Mutating a minibinder against a Nitrospirota oxidoreductase-like protein

The starting design is a 64-residue minibinder that rests its second and third helices, and the loop between them, against its target, a Gfo/Idh/MocA-like oxidoreductase N-terminal domain-containing protein from a Nitrospirota bacterium. All structures and binding outcomes here come from computation, with no experiments behind them.

Target sequence: MADIVKVAIVGCGRTGQPLLKELKKHKYIKVVGVADINEKSPGMQFAKKSRIPATKNFMDLAKKGRNVDMIIDVSGNKKVRDTLKKYYKKTKNTHTIIVHELIVRLIMSMSQRLGKLTKTYHPNIKGI

Starting design: MESKGFRELAEFLKENGLDEDFKDEIEMFRRLLESDDYEDEAEVDRVVEIMGTMLRNRVEEARS

Co-folded model of the target and the binder:
Amino acid sequence: MADIVKVAIVGCGRTGQPLLKELKKHKYIKVVGVADINEKSPGMQFAKKSRIPATKNFMDLAKKGRNVDMIIDVSGNKKVRDTLKKYYKKTKNTHTIIVHELIVRLIMSMSQRLGKLTKTYHPNIKGI
Amino acid sequence: MESKGFRELAEFLKENGLDEDFKDEIEMFRRLLESDDYEDEAEVDRVVEIMGTMLRNRVEEARS
């Protein structure tokens, strides 16, 4: 049985667009919102075309509360992470995790390799 | 402190013969989650649990 992981992305420009595209390839991941101050960035335009809610204000994503399992900080701005932590503490949200982009990219890299290794053997994952 | 999530992830990878394939990635994970940004053990466990869910779903999808 597979669980759906609901994710939101803060920072969806040139750097965030490839991450968004990669996440959408996984049927067990639902991107419930993206935020970037530049509404015209490629990632924001892609999100709109994909019917993913898009906002200039990352706090709109935080207001989704526990409906978001993971909020991904692609901004590299410590102030973003600190603000989100304060908000979740104030609203007693102990469910939503805040992760750096690098952590997510590592997970996605492992996910891709894991899928290839599994397909190669078909019945089971076996290495040499 | 030893995380339940990490133990379960390590066991999953080992059971599937993938622990050596992902050794470096797991170590990088550990270092990232030991940073000052992740001081709360419960937060670390939840990050690792979500990571594990995503990877387990990937294996199930690939096997179907």

Binder helix 2 lies along a mostly nonpolar helical stretch of the target, from Leu102 to Leu117. The loop meets target Arg81 and His100, while helix 3 runs past target Ile97 and Ile107 toward Tyr28. Every mutation is in the binder, and each step is made on and compared with the current lead, initially the starting design.

Step 1. Binder Asn57 touches target Ala2 and Tyr28 and hydrogen-bonds to the Asp3 backbone, while binder Glu61 lies against target Lys27 and Tyr28. After N57F+E61R in helix 3, does the binder hold the target more or less avidly?

Prediction: Less avidly, it seems. No reliable bound arrangement emerges, and the effects of the two mutations cannot be separated.

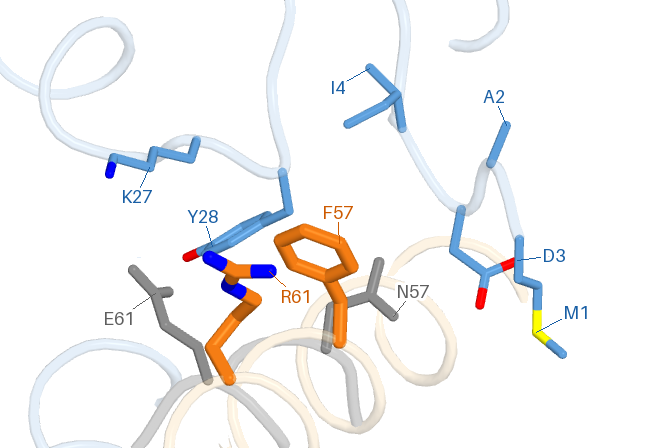
N57F+E61R near target Ala2, Asp3, Lys27 and Tyr28, with old side chains gray, new ones orange and target residues blue. The close-ups each come from a single predicted structure, whose polar contacts are dashed; only those that persist from model to model count as bonds in the text.

Step 2. In the binder's loop, Tyr38 contacts target Arg81 and Ile103 and hydrogen-bonds to the backbone of Ile98 and His100. Is Y38L harmful or helpful to the complex?

Prediction: Harmful. The binder's placement becomes uncertain. Leucine lacks tyrosine's ring and hydroxyl, which may help anchor the loop in this design.

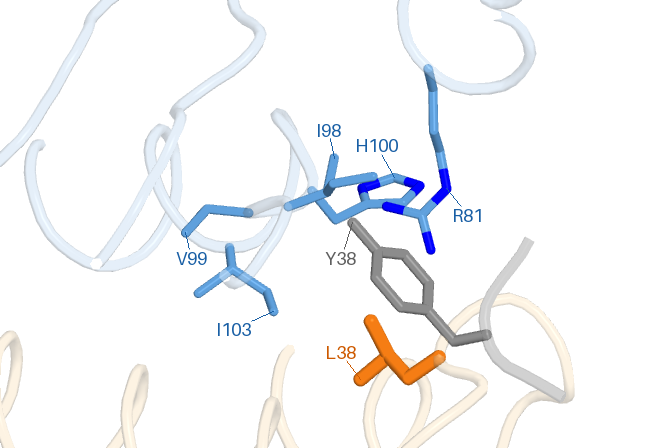
Y38L beside target Arg81, Ile98, His100 and Ile103.

Step 3. Phe29 in binder helix 2 sits against target Ile103, Leu106, Ile107 and Met110. I need a binder at least as good as the current lead. Does F29Y clear that bar?

Prediction: No, it falls short. The complex has no dependable geometry, perhaps because the added hydroxyl is costly to bury in a nonpolar patch.

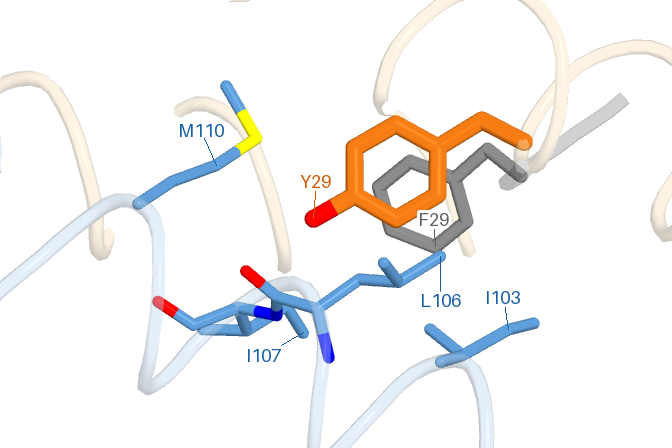
F29Y among target Ile103, Leu106, Ile107 and Met110.

Step 4. Binder Asn57 still hydrogen-bonds to the backbone of target Asp3. After N57E, is binding more or less avid?

Prediction: Less avid, it seems, with no well-defined binding mode. Glutamate's side chain cannot donate a hydrogen bond as asparagine's can, and its charge may repel target Asp3.

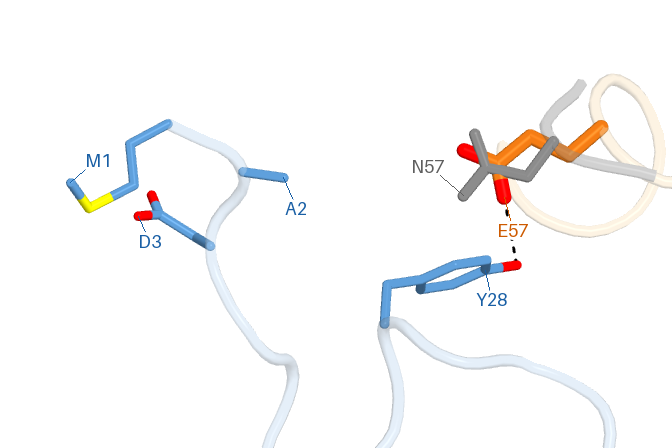
N57E near target Ala2, Asp3 and Tyr28.

Step 5. In binder helix 2, Glu25 touches target Leu106 and Met110 and forms a salt bridge with Arg113, while binder Leu33 meets target Ile103. Does E25K+L33I harm or help the complex?

Prediction: Neither; roughly neutral, so the lead stands. Binder Lys25 keeps the packing but trades the bridge for a hydrogen bond to target Ser109, and binder Ile33 only grazes target Ile103. Binder Asp21 now pairs with target Arg113, which may compensate.

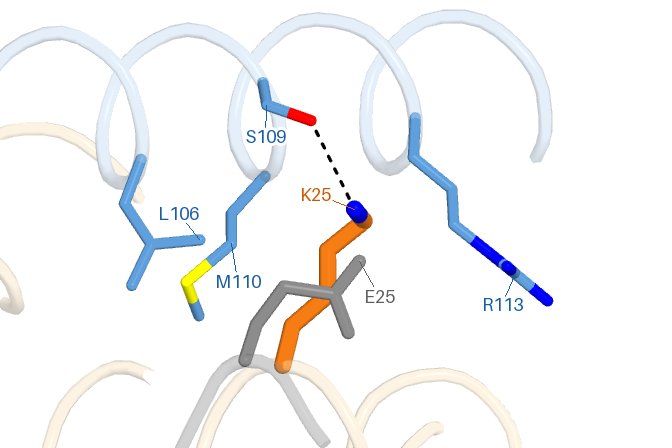
E25K with target Leu106, Ser109, Met110 and Arg113.

Step 6. Binder Phe29 spans the nonpolar patch from target Ile103 to Met110. Is the F29L variant at least as good as the current lead?

Prediction: Yes, it matches it, without replacing it. Binder Leu29 touches only target Leu106, suggesting that the ring's broader reach is dispensable.

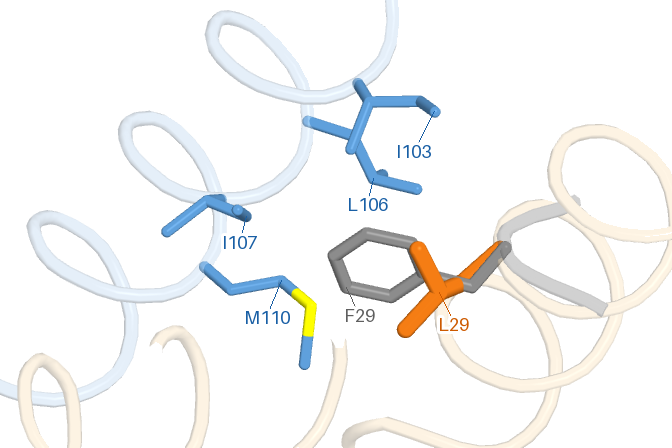
F29L beside target Ile103, Leu106, Ile107 and Met110.

Step 7. Phe22 in binder helix 2 nestles among target Met110, Arg113 and Leu114. After F22Y, does the binder bind more or less avidly?

Prediction: Less avidly, it seems. The binder cannot be placed with confidence. This site may have little tolerance for extra bulk or polarity.

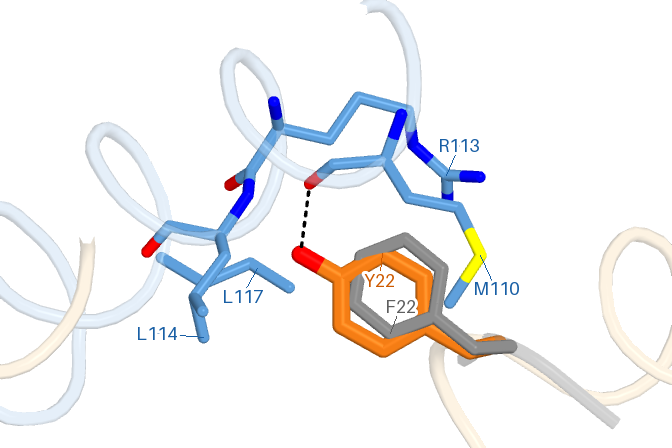
F22Y among target Met110, Arg113, Leu114 and Leu117.

Step 8. Arg58 in binder helix 3 touches target Ser111 and Gly115, hydrogen-bonding to the serine's backbone, and binder Phe29 covers the patch around target Leu106. Is F29L+R58E harmful or helpful?

Prediction: Neither; roughly neutral, and the pair is set aside. Binder Glu58 hydrogen-bonds to target His26 and Tyr28, while binder Leu29 again reaches only target Leu106. Gains and losses may cancel.

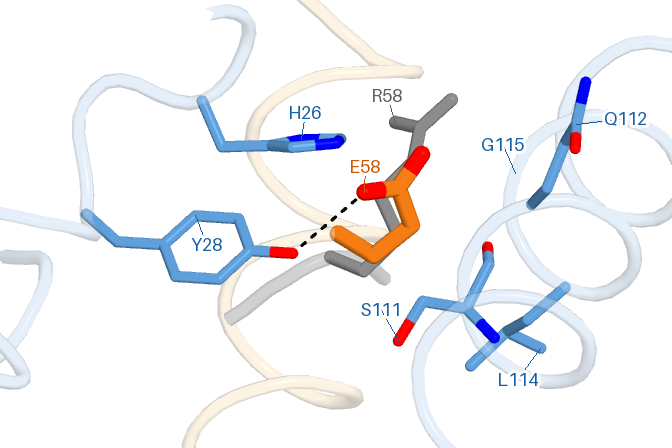
R58E near target His26, Tyr28, Ser111 and Gly115.

Step 9. Binder Glu25 pairs with target Arg113, whereas Thr53 in binder helix 3 merely brushes target Asp3 and Val5. Does E25D+T53R meet the bar set by the current lead?

Prediction: Yes, and surpasses it, becoming the lead. Binder Asp25 preserves its salt bridge, and binder Arg53 adds one with target Asp3. That new charge pair is a plausible cause, although neither mutation is tested alone.

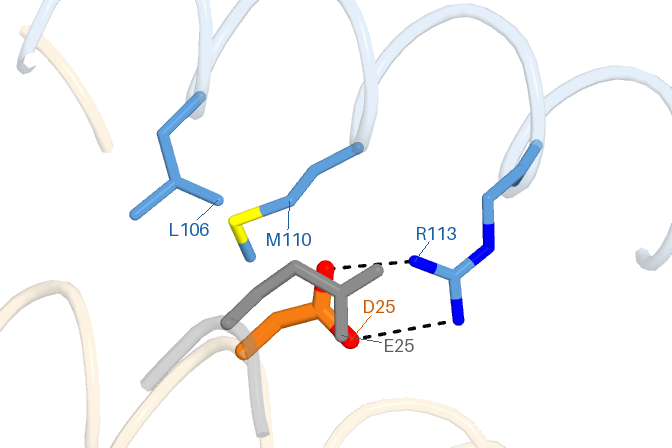
E25D beside target Leu106, Met110 and Arg113.

Step 10. In this lead, binder Phe29 rests on target Ile103 and Leu106. After F29L, is the target held more or less avidly?

Prediction: More avidly, it seems, and the mutation is kept. Binder Leu29 retains target Leu106, and binder Arg46 gains packing against target His95. These contacts do not clearly explain the gain, but the earlier neutral result suggests that leucine's value depends on the rest of the binder.

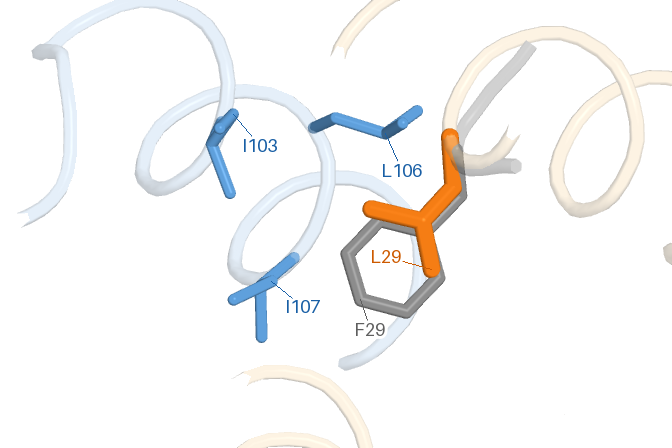
F29L with target Ile103, Leu106 and Ile107.

Step 11. In binder helix 3, Arg46 hydrogen-bonds to the side chain and backbone of target His95 and leans on Ile97. Binder Val47 touches target Ile97 and Val99. Is R46I+V47A harmful or helpful to the complex?

Prediction: Very harmful, leaving no trustworthy bound structure. Isoleucine cannot replace arginine's hydrogen bonds, and alanine offers the target strand less surface than valine. Either loss, or both, could be responsible.

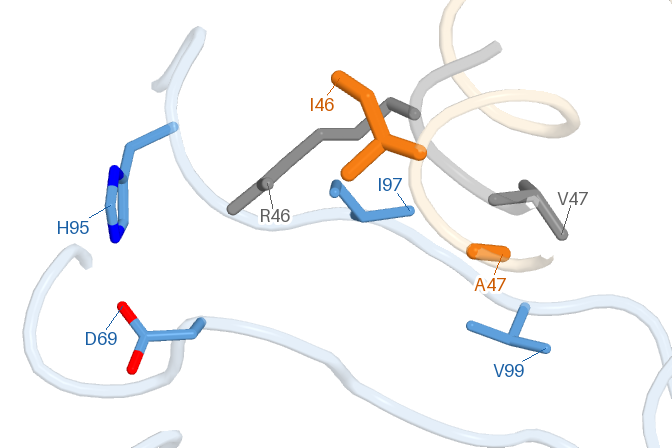
R46I+V47A near target Asp69, His95, Ile97 and Val99.

Step 12. Met51, midway along binder helix 3, contacts target Ile107. I need a binder no worse than the current lead. Does M51A qualify?

Prediction: Yes, and it surpasses the lead and takes its place. Binder Ala51 still touches target Ile107, and binder Leu32 and Ile50 gain contact with target Leu102 and Met70, respectively. A small, helix-favoring residue may let the surfaces settle together more comfortably.

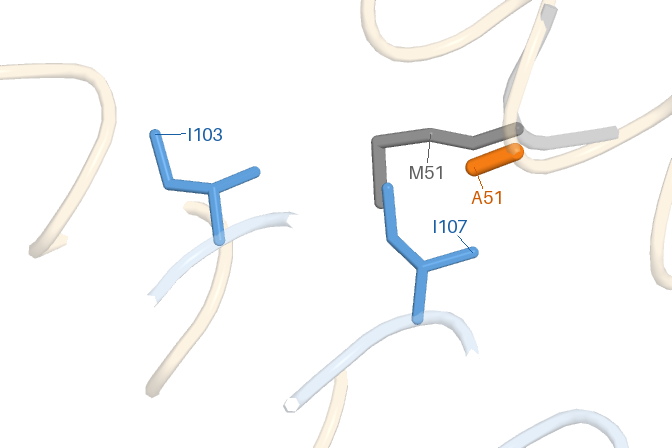
M51A beside target Ile103 and Ile107.

Step 13. Binder Phe22 now touches target Met110, Arg113, Leu114 and Leu117. After F22W, does the binder bind more or less avidly?

Prediction: Less avidly, it seems. Tryptophan finds no lasting contact with the target, and neighboring binder Asp21 loses its backbone hydrogen bond to target Arg113. The larger ring probably does not fit.

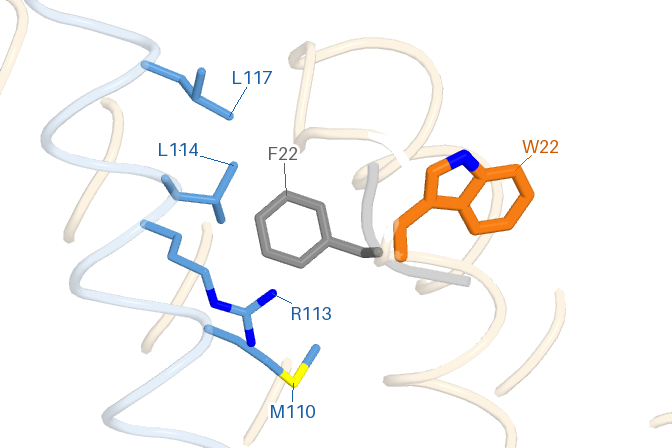
F22W with target Met110, Arg113, Leu114 and Leu117.

Step 14. Binder Arg58 lies against target Ser111, Leu114 and Gly115 and hydrogen-bonds to the Ser111 backbone. Is R58E on its own harmful or helpful?

Prediction: Helpful, and it is carried forward. Binder Glu58 hydrogen-bonds to target Tyr28 and Ser111, whose hydroxyls are plausible partners for a carboxylate. Since it was neutral alongside F29L in the starting design, the benefit may depend on the other mutations now present.

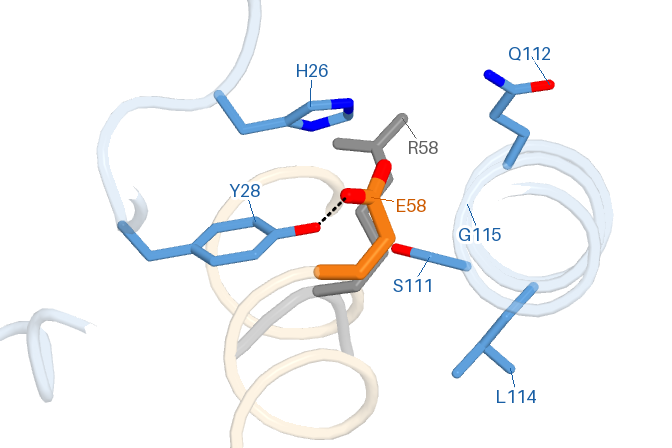
R58E among target Tyr28, Ser111, Leu114 and Gly115.

Step 15. Asp36, at the end of binder helix 2, has no consistent contact with the target. Does D36F at least equal the current lead?

Prediction: Yes, and surpasses it to become the lead. Binder Phe36 lies against target His100, Leu102 and Ile103. The ring probably extends the nonpolar interface, outweighing losses such as the contact between binder Leu32 and target Leu102.

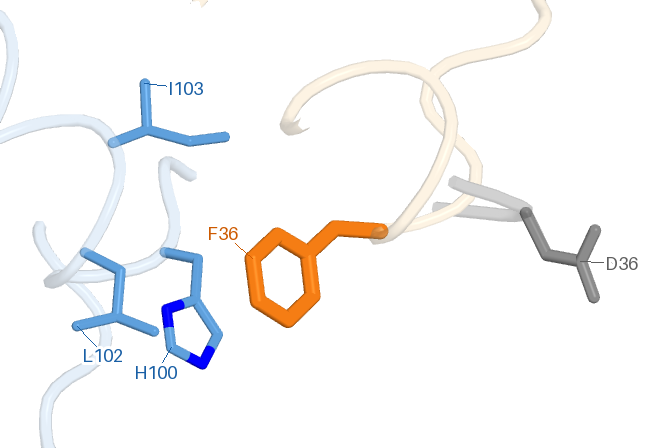
D36F near target His100, Leu102 and Ile103, with the old binder overlaid on the new pose.

Step 16. Binder Leu29 touches target Leu106. After L29Y, is binding more or less avid?

Prediction: Far less avid, it seems, even though binder Tyr29 reaches target Ile103, Leu106 and Ile107. Burying the hydroxyl may again be costly. Binder Glu43 also loses its salt bridge to target Lys85, hinting at a wider disturbance.

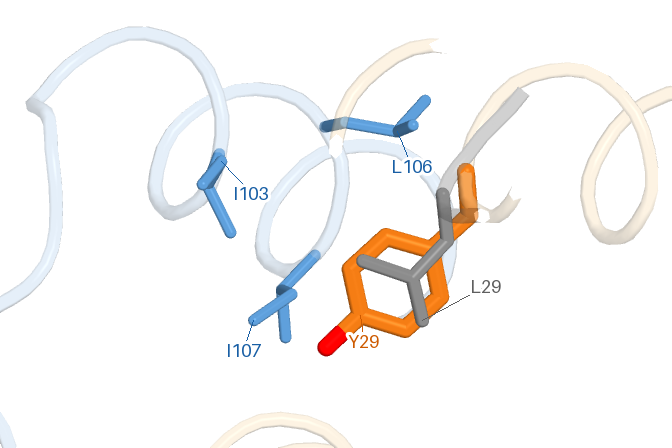
L29Y beside target Ile103, Leu106 and Ile107.

Step 17. Binder Phe22 remains among target Met110, Arg113, Leu114 and Leu117. Does F22R harm or help the complex?

Prediction: It harms it greatly. Binder Arg22 touches target Arg113 and Leu114 but misses Met110 and Leu117. Repulsion between the adjacent arginines probably compounds the lost nonpolar packing.

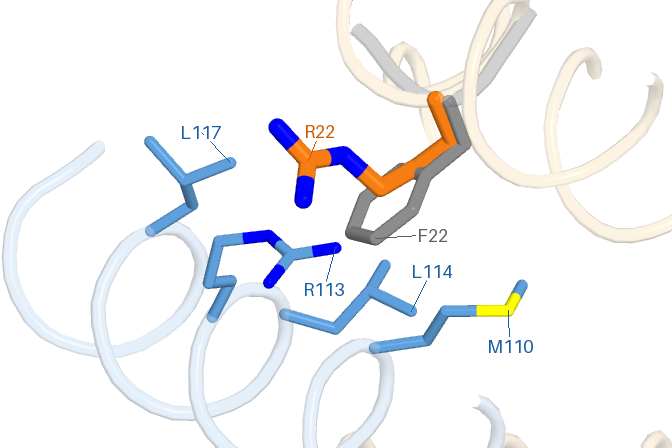
F22R near target Met110, Arg113, Leu114 and Leu117.

Step 18. Binder Tyr38 hydrogen-bonds to the target backbone at Ile98 and His100, and Met54 in binder helix 3 touches target Tyr28 and Ile107. Does Y38V+M54L clear the bar of the current lead?

Prediction: Yes, it matches it, but is not adopted. Binder Val38 makes no stable target contact, while binder Leu54 meets target Val5, Tyr28 and Ile29. Improved packing there may offset a weaker loop.

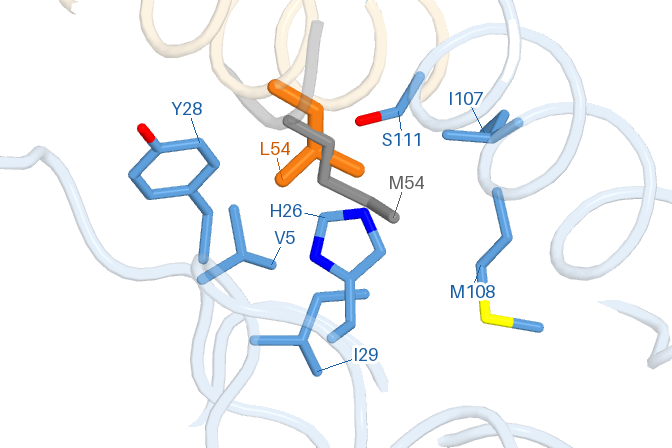
M54L among target Val5, Tyr28, Ile29 and Ile107.

Step 19. Glu11 in binder helix 1 has no persistent target contact, and binder Met54 still rests on target Tyr28 and Ile107. After E11R+M54L, does the binder bind more or less avidly?

Prediction: More avidly, it seems, and both are kept. Binder Arg11 stays unengaged, while binder Leu54 again meets target Val5, Tyr28 and Ile29. Branched leucine may suit this nonpolar patch, but it is never tested alone, and the charge reversal could contribute indirectly.

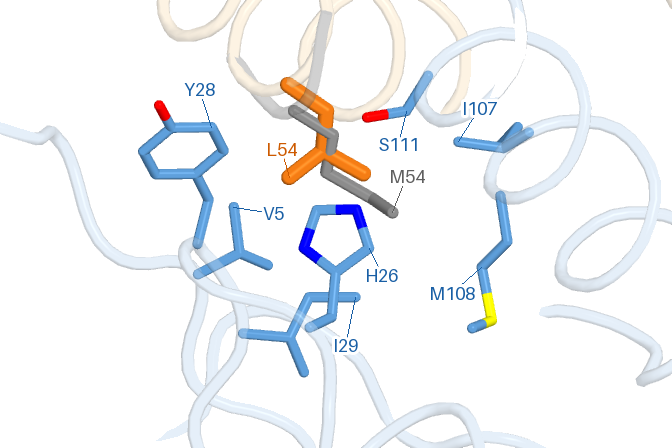
M54L with target Val5, Tyr28, Ile29 and Ile107.

The best design overall carries E11R+E25D+F29L+D36F+M51A+T53R+M54L+R58E. It is predicted to bind far better than the start, with a confidently modelled interface.

Final design: MESKGFRELARFLKENGLDEDFKDDIEMLRRLLESFDYEDEAEVDRVVEIAGRLLRNEVEEARS

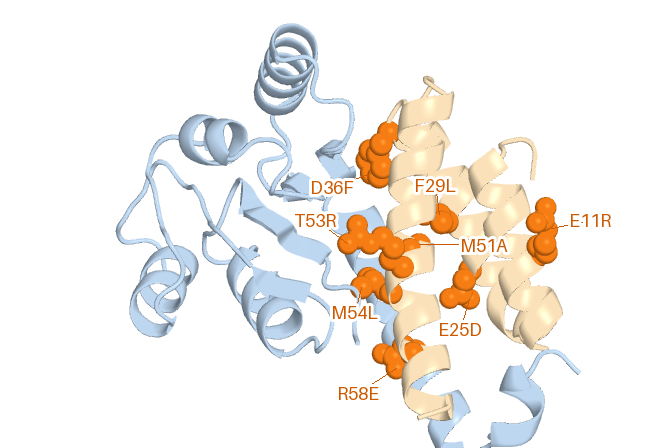
The final complex, with the target pale blue, the binder pale orange and side chains that differ from the start as orange spheres.

What does this target want from a binder? Along binder helix 2, the predictions favor nonpolar side chains of carefully matched size: Phe22 against target Met110 and Leu114, leucine at binder position 29 against target Leu106, and phenylalanine at binder position 36 over target Leu102 and Ile103. On binder helix 3 they favor a small Ala51 opposite target Ile107 and, as part of a pair of mutations, binder Leu54 beside target Val5 and Ile29.

Polar contacts surround this core in the favored model. Binder Asp25 pairs with target Arg113, binder Arg53 with target Asp3 and Asp69, and binder Glu58 hydrogen-bonds to target Ser111. Binder Tyr38, Arg46 and Asn57 all hydrogen-bond to the target's backbone.

The predictions disfavor tyrosine at binder positions 22 and 29, tryptophan or arginine at 22, leucine at 38 and glutamate at 57, as well as N57F+E61R and especially R46I+V47A. Overall, they favor a snug nonpolar core free of added hydroxyls, with complementary charges and intact backbone hydrogen bonds at its rim.